# Reading a minibinder's interface with MbtH

The binder covers a surface of the Rhodanobacteraceae MbtH protein made of strands, a helix and neighboring loops, where tryptophans and other nonpolar side chains lie among polar groups and lysines. All structures and binding outcomes here are computed, not measured.

Target sequence: MSTGSRSSETLYEVVVNRDGQYSTWPVFKVLPQGWAKAGKQGAKAACLEFIGTAWTDMRPTSLGASVRR

Starting 85-residue minibinder: PSFREIFIKEVKNLNKDASDEEIKKVIEILKKEAGVSKPPSKKKMDELIYVIRNAISVMDQIVDEDQFYASDAFEKKFKKILKNL

Predicted complex (target, then binder):
């Protein structure tokens, strides 16, 4: 129902960089270097929802969370 | 000024070398703009710091004119944490 106005709504896609950070990005713009499509496209709200389920922990991604004291 | 405008402005004022103390000052500004005065617990503060650090990192990769396209995810997460302090 909330999708009834397609032509006035910019399509977005979810993008991710090499550090595992996500963002929304309009489909009409060229991606910045270092970013790739994450496989979700749609209205901004749908893309934000996807990010919320895919990236719940914003701690930096690192090789092997090591045991440290 | 809108919350978005302030969020982007404050994040752009920071850089990847920002200390936790500098980030906490920005968090206080954004809390005030969101109408939240309750101090976060240590756990919630750490969550807010990670949101800001990720926003700094992402904005550093994007030209100024396009940064608002990327900020929505960080604003949404930041406000969600503020509502659950």
């Amino acid at each position: 129902m909330s999708t009834g106005s397609r032509s006035s709504e910019t399509l977005y896609e979810v993008v991710v960089n090499r550090d595992g950070q996500y963002s929304t990005w309009p489909v009409f713009k060229v991606l910045p270097q270092g970013w790739a499509k994450a496989g979700k496209q749609g209205a901004k709200a749908a893309c934000l929802e996807f990010i919320g389920t895919a990236w719940t922990d914003m701690r930096p991604t690192s090789l092997g969370a090591s045991v440290r004291r | 000024p809108s919350f978005r405008e302030i969020f982007i402005k404050e994040v752009k004022n920071l850089n990847k070398d920002a200390s936790d103390e500098e980030i906490k000052k920005v968090i206080e500004i954004l809390k005030k703009e969101a109408g939240v005065s309750k101090p976060p617990s240590k756990k919630k503060m750490d969550e807010l710091i990670y949101v800001i650090r990720n926003a700094i990192s992402v904005m550093d990769q994007i030209v100024d004119e396009d940064q608002f396209y990327a900020s929505d995810a960080f604003e949404k997460k930041f406000k969600k944490i503020l509502k659950n302090l």

Each design makes replacements in the baseline, the best binder so far.

## Design 1

Would dropping Lys43→Glu + Asn54→Ser mean missing a better binder?

Prediction: No, drop it; binding declines. In binder helix 3, Asn54 hydrogen-bonds to target Gln21 and the Met58 backbone. The shorter serine still touches target Trp55 but loses both bonds, a likely cause. Binder position 43 makes no lasting contact.

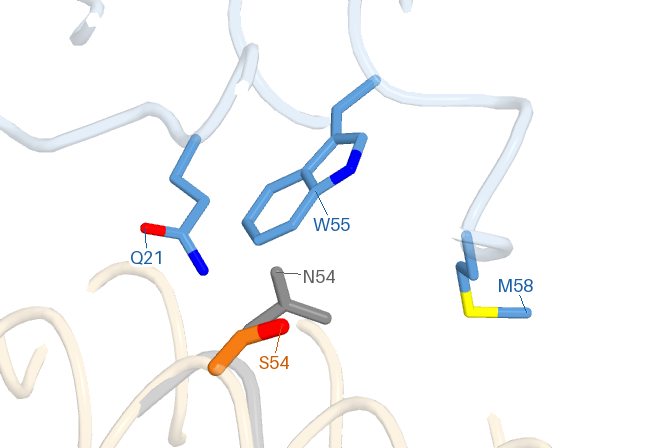
Asn54→Ser beside target Gln21, Trp55 and Met58, with the old side chain gray, the new orange and the target blue. In every panel, a dashed line is a polar contact in that particular model; the discussion ignores those that don't recur across predictions.

## Design 2

Is Ile62→Phe + Lys83→Asn better, worse or the same as the baseline?

Prediction: Worse. The binder's loop residue Ile62 rests on target Trp25. Phenylalanine also reaches target Pro32 and Trp35, but binder Gln61 loses its hydrogen bond to target Asn17, so the ring may displace its neighbors. Binder position 83 stays off the interface.

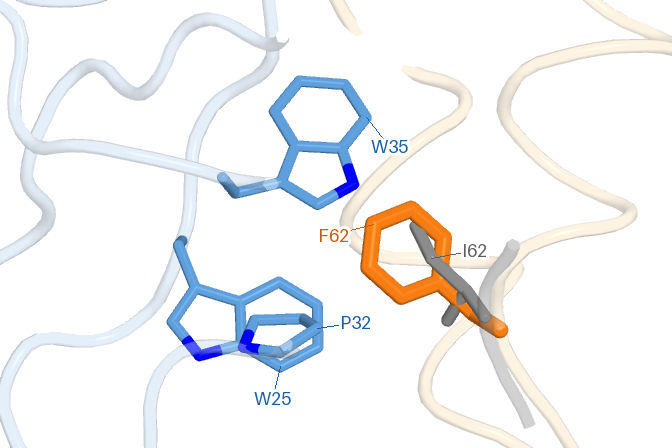
Ile62→Phe beside target Trp25, Pro32 and Trp35.

## Design 3

Consider Asp72→His + Lys77→Asn. Does it raise, lower or preserve binding?

Prediction: Lowers it. In binder helix 4, histidine still touches target Lys44 and Leu48 but forfeits aspartate's salt bridge to that lysine. Asparagine keeps the contact with target Met58. The lost charge pair may matter, though either replacement could be responsible.

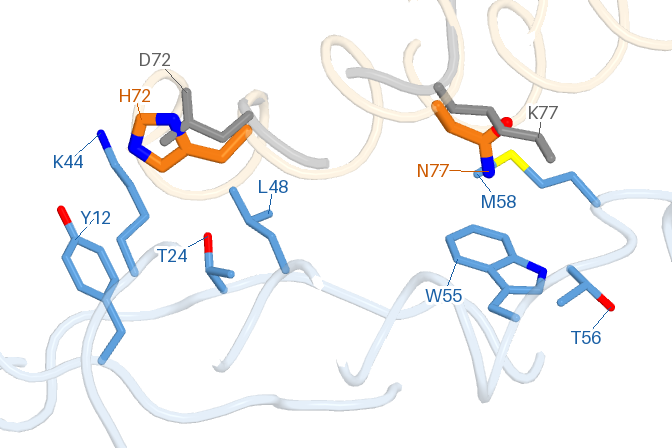
Asp72→His + Lys77→Asn near target Lys44, Leu48 and Met58.

## Design 4

Does Arg4→Gln + Lys77→Ser affect binding?

Prediction: It seems to; binding weakens greatly. Arg4, in binder helix 1, lies near the like-charged target Lys44, while binder Lys77 leans on target Met58. The variant cannot be placed reliably, so contacts cannot explain the decline.

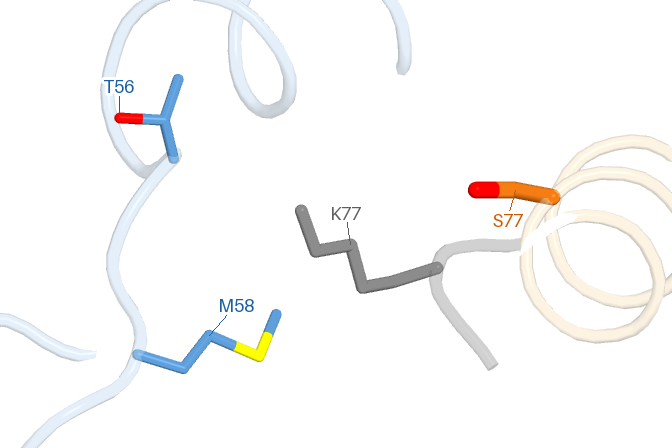
Lys77→Ser, overlaid on the earlier design's pose, near target Thr56 and Met58.

## Design 5

Does Tyr50→Met + Asp66→Tyr hold the target more firmly than the baseline does?

Prediction: No, less firmly. Tyr50, in binder helix 3, spans target Met58, Arg59 and Pro60; methionine misses the proline. In helix 4, the new tyrosine touches target Trp25 and Lys29 but lacks the charge for aspartate's salt bridge to Lys29. Either loss could contribute.

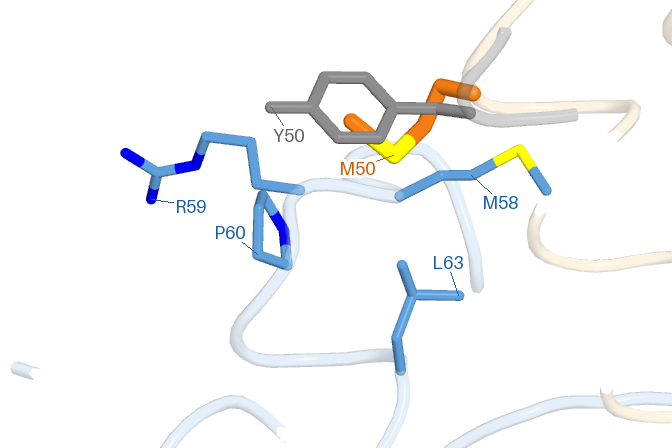
Tyr50→Met beside target Met58, Arg59 and Pro60.

## Design 6

Would discarding Pro39→Leu + Lys76→Met mean losing a better binder?

Prediction: Yes, keep it; it binds better. Methionine in binder helix 4 retains lysine's contact with target Leu48, and an uncharged chain plausibly suits that leucine better. Binder Lys77 gains packing and a backbone hydrogen bond with target Trp55. Binder loop position 39 has no stable contact but may still contribute. This design becomes the baseline.

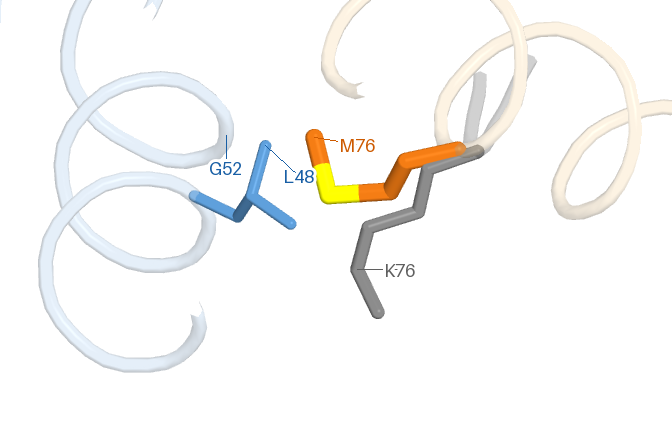
Lys76→Met beside target Leu48 and Gly52.

## Design 7

Does Tyr69→Phe + Phe74→Tyr bind better, worse or the same?

Prediction: About the same. Without its hydroxyl, binder residue 69 in helix 4 still lies against target Trp25, Pro26 and Lys29. Binder Tyr74 adds hydrogen bonds to target Ser23 and the Tyr22 backbone, perhaps only repaying the cost of burying a polar group. The baseline stands.

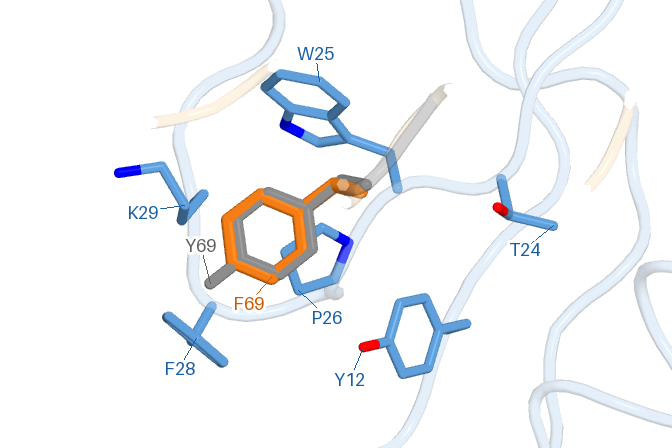
Tyr69→Phe among target Trp25, Pro26 and Lys29.

## Design 8

Consider Val51→Tyr + Met76→Trp. Does binding rise, fall or hold?

Prediction: It falls sharply. Tyrosine in helix 3 keeps valine's contact with target Met58, and tryptophan reaches target Gly52 as well as Leu48. However, binder Asn54, Asp72 and Ala73 each lose packing, suggesting that the added bulk pries the surfaces apart.

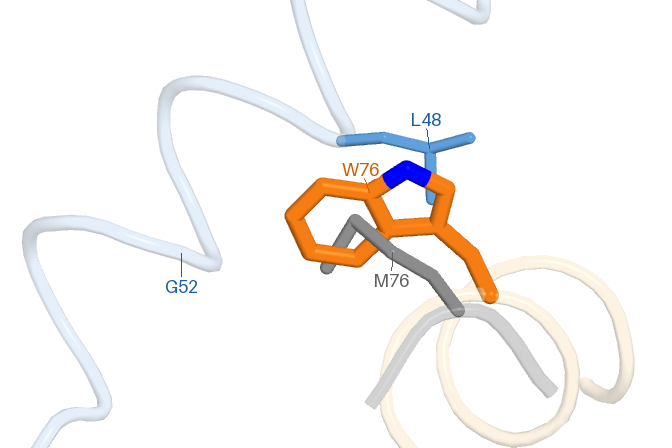
Met76→Trp beside target Leu48 and Gly52.

## Design 9

Does Asp66→Glu + Asp72→Glu change binding?

Prediction: It seems to; binding weakens. Both longer acids keep their packing and their respective salt bridges to target Lys29 and Lys44. The contacts do not explain the result.

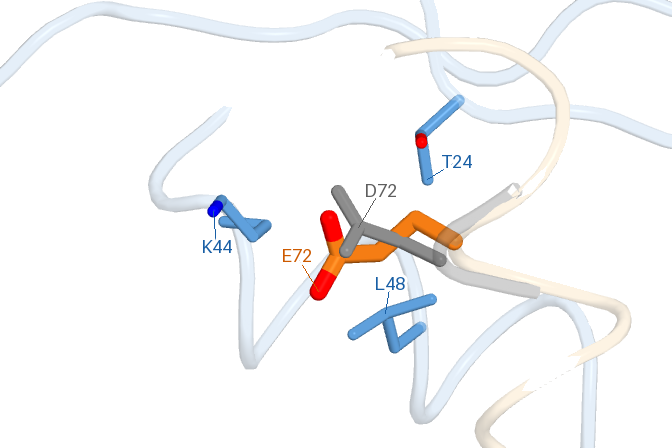
Asp72→Glu beside target Thr24, Lys44 and Leu48.

## Design 10

Is the target bound more firmly with Gln61→Lys + Ala70→Pro?

Prediction: No, less firmly. In binder helix 3, lysine gains a salt bridge to target Asp19 but gives up glutamine's hydrogen bonds to target Asn17 and Trp35. Unlike an amide, it cannot accept such bonds. Proline, like alanine, only grazes target Ser23 and Thr24, and may strain helix 4.

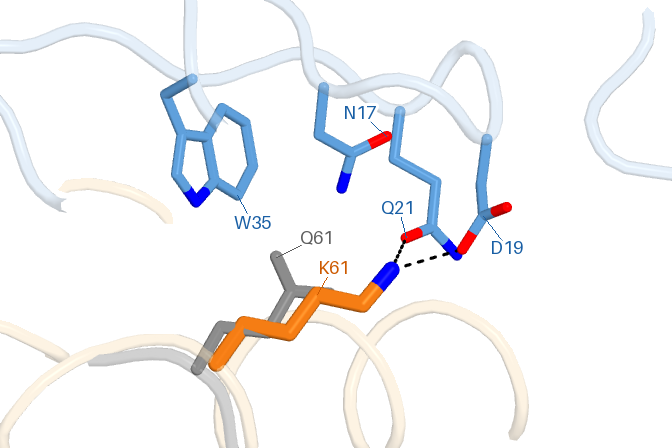
Gln61→Lys among target Asn17, Asp19, Gln21 and Trp35.

## Design 11

Would setting aside Asp66→Glu + Phe74→Lys mean overlooking a better binder?

Prediction: No; binding declines steeply. In the baseline, binder Asp66 pairs with target Lys29, and binder Phe74 nestles against target Trp55 and Met58. No trustworthy arrangement emerges for the variant, so the cost of putting a charge in that nonpolar patch is only an inference.

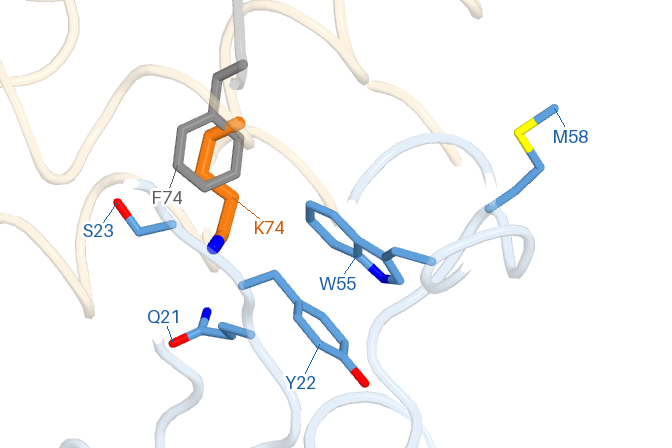
Phe74→Lys near target Trp55 and Met58.

## Design 12

Is Ser57→Thr + Asp72→Glu better, worse or the same for binding?

Prediction: About the same. Threonine in helix 3 preserves serine's hydrogen bond to target Gln21, and glutamate keeps the bridge to target Lys44 while leaving Leu48. This tolerance hints that Asp66→Glu is the costlier replacement in Design 9. The baseline is unchanged.

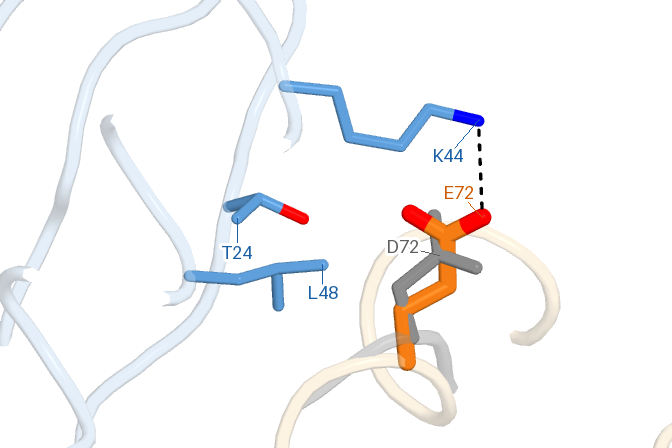
Asp72→Glu near target Lys44 and Leu48.

## Design 13

Consider Ser71→Ala + Ala73→Val. Does it raise, lower or preserve binding?

Prediction: Raises it. In binder helix 4, Ala73 touches only target Ile51. Valine also reaches target Ser23, Leu48 and Trp55, apparently filling a largely nonpolar hollow, and the backbone of binder Ala70 gains a hydrogen bond to that serine. Binder position 71 makes no persistent contact, though alanine may steady the helix. Both replacements join the baseline.

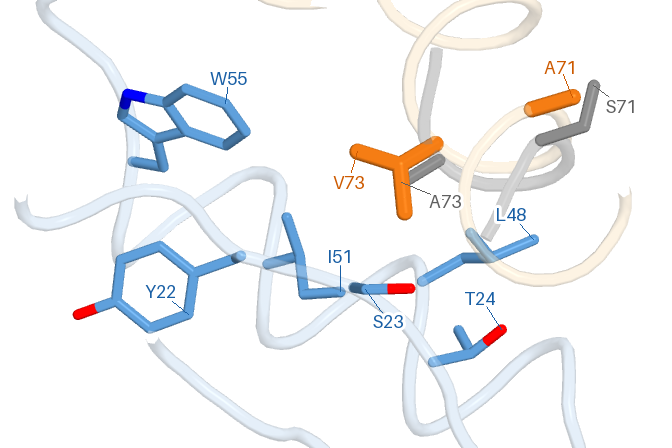
Ser71→Ala + Ala73→Val with target Ser23, Leu48, Ile51 and Trp55.

## Design 14

Does Asn54→Leu + Val58→Gln influence binding?

Prediction: It seems to; binding weakens greatly. Leucine retains packing on target Trp55 and Met58 but, like serine earlier, loses asparagine's hydrogen bonds. Glutamine, also in helix 3, bonds to the target's Tyr22 backbone but gives up valine's contact with target Gln21. Binder Ser57 releases Gln21 too, suggesting a disrupted polar network.

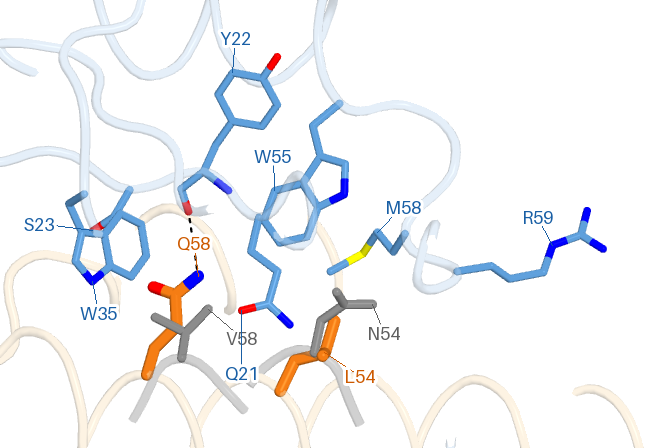
Asn54→Leu + Val58→Gln among target Gln21, Tyr22, Trp35, Trp55 and Met58.

## Design 15

Does Lys24→Arg + Ile62→Phe grip the target more firmly than the baseline does?

Prediction: No, less firmly. Position 24 in binder helix 2 has no regular target partner. Phenylalanine extends from target Trp25 to Ser23, Pro32 and Trp35, so the contacts leave the decline unexplained. Together with Design 2, this casts suspicion on the ring.

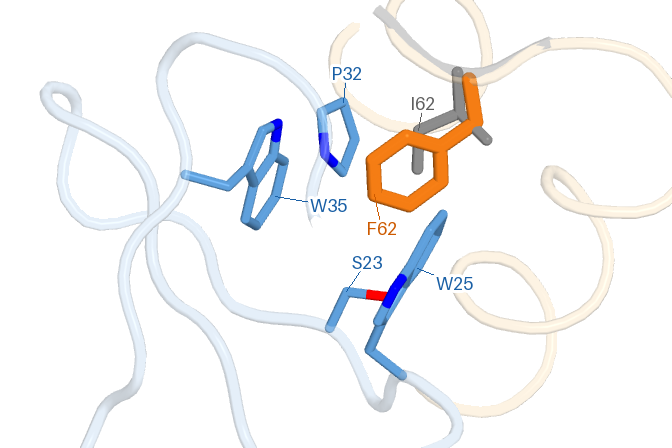
Ile62→Phe beside target Ser23, Trp25, Pro32 and Trp35.

## Design 16

On the present baseline, would skipping Tyr69→Phe + Phe74→Tyr mean missing a better binder?

Prediction: No, skip it; binding drops sharply. Both rings keep their packing, and binder Tyr74 bonds to the target's Tyr22 backbone. However, binder Val73 loses target Trp55, and binder Ala70 loses its bond to target Ser23. Since this pair is neutral in Design 7, the hydroxyl may now compete with valine for space.

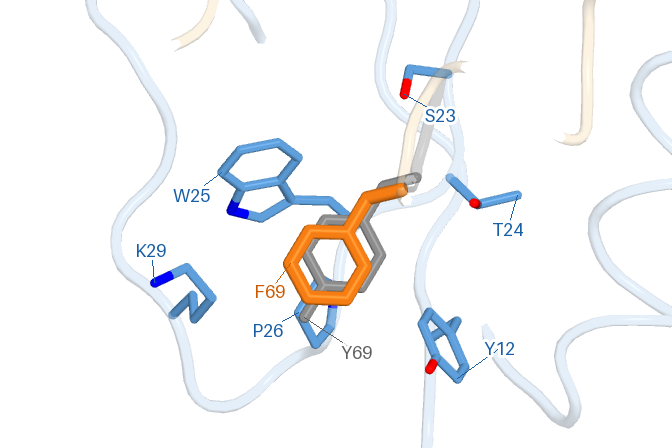
Tyr69→Phe among target Tyr12, Trp25, Pro26 and Lys29.

## Design 17

Is Asp72→Glu + Lys77→Gln better, worse or the same as the baseline?

Prediction: Worse. Glutamate maintains the bridge to target Lys44. Glutamine keeps the bond to the target's Trp55 backbone but no longer packs against that residue, a role lysine's longer chain may fill better. Binder Ala70 and Val73 also lose contacts.

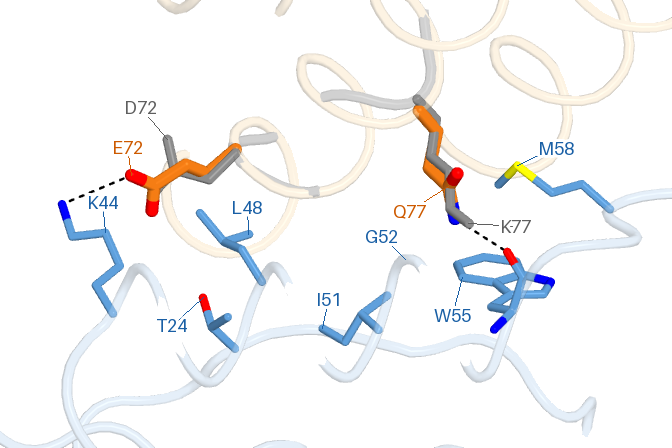
Asp72→Glu + Lys77→Gln near target Lys44, Trp55 and Met58.

## Design 18

Consider Val51→Gln + Tyr69→Phe. Does binding rise, fall or hold?

Prediction: It falls. Valine only brushes target Met58, whereas glutamine hydrogen-bonds to target Asp57; phenylalanine keeps tyrosine's packing. The binder shifts, its Tyr50 leaving target Arg59 and Pro60 and its Asn54 losing the bond to the target's Met58 backbone. Those losses may outweigh the new contacts.

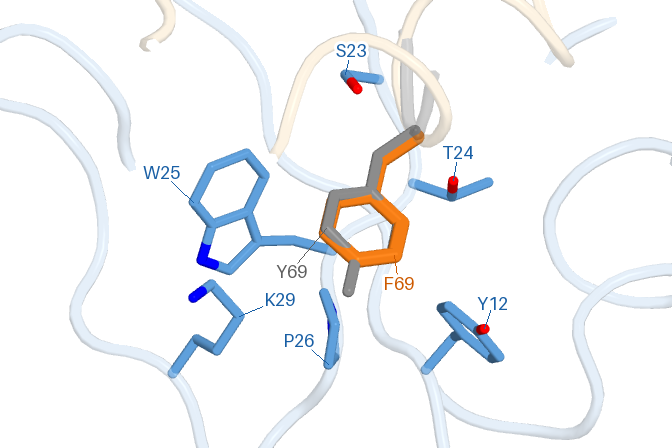
Tyr69→Phe near target Ser23, Thr24, Trp25 and Pro26.

## Design 19

Does Val58→Ala + Phe74→Met affect binding?

Prediction: It seems to; binding weakens. Alanine still touches target Gln21 and Trp35, but binder Gln61 loses its bond to that tryptophan. Methionine keeps target Trp55 and loses Met58. Both slimmer side chains may fill the interface less well.

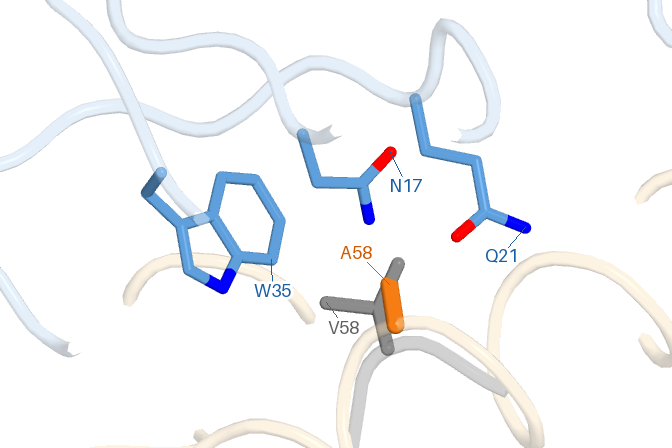
Val58→Ala beside target Asn17, Gln21 and Trp35.

## What this target wants

Design 13 is the best overall, carrying Pro39→Leu + Ser71→Ala + Ala73→Val + Lys76→Met. It is predicted to bind far better than the starting binder, with a confidently modeled interface.

Final sequence: PSFREIFIKEVKNLNKDASDEEIKKVIEILKKEAGVSKLPSKKKMDELIYVIRNAISVMDQIVDEDQFYAADVFEMKFKKILKNL

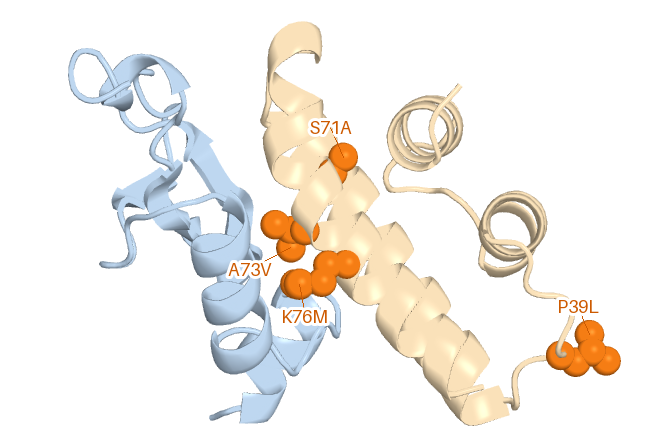
The final complex, with the target pale blue, the binder pale orange and side chains that differ from the start as orange spheres.

Binder helices 3 and 4 carry the interface, although paired replacements leave each position's role an inference. The predictions favor fitted nonpolar side chains along target Leu48, Ile51, Trp55 and Met58: the binder's Val73, Phe74 and Met76, with Lys77 alongside. They also favor aromatic rings at binder positions 50 and 69, and medium aliphatic chains at 58 and 62.

Among polar contacts, they favor the amides of binder Asn54 and Gln61 and a small hydroxyl side chain at 57, bonding around target Asn17, Gln21 and Trp35. Acids suit target Lys29 and Lys44: aspartate at binder position 66, and aspartate or possibly glutamate at 72.

The predictions argue against phenylalanine at binder position 62, large rings at 51 and 76 together, lysine at 74, and tyrosine at 74 beside Val73. Extra contacts appear to help mainly when the existing hydrogen bonds and salt bridges survive.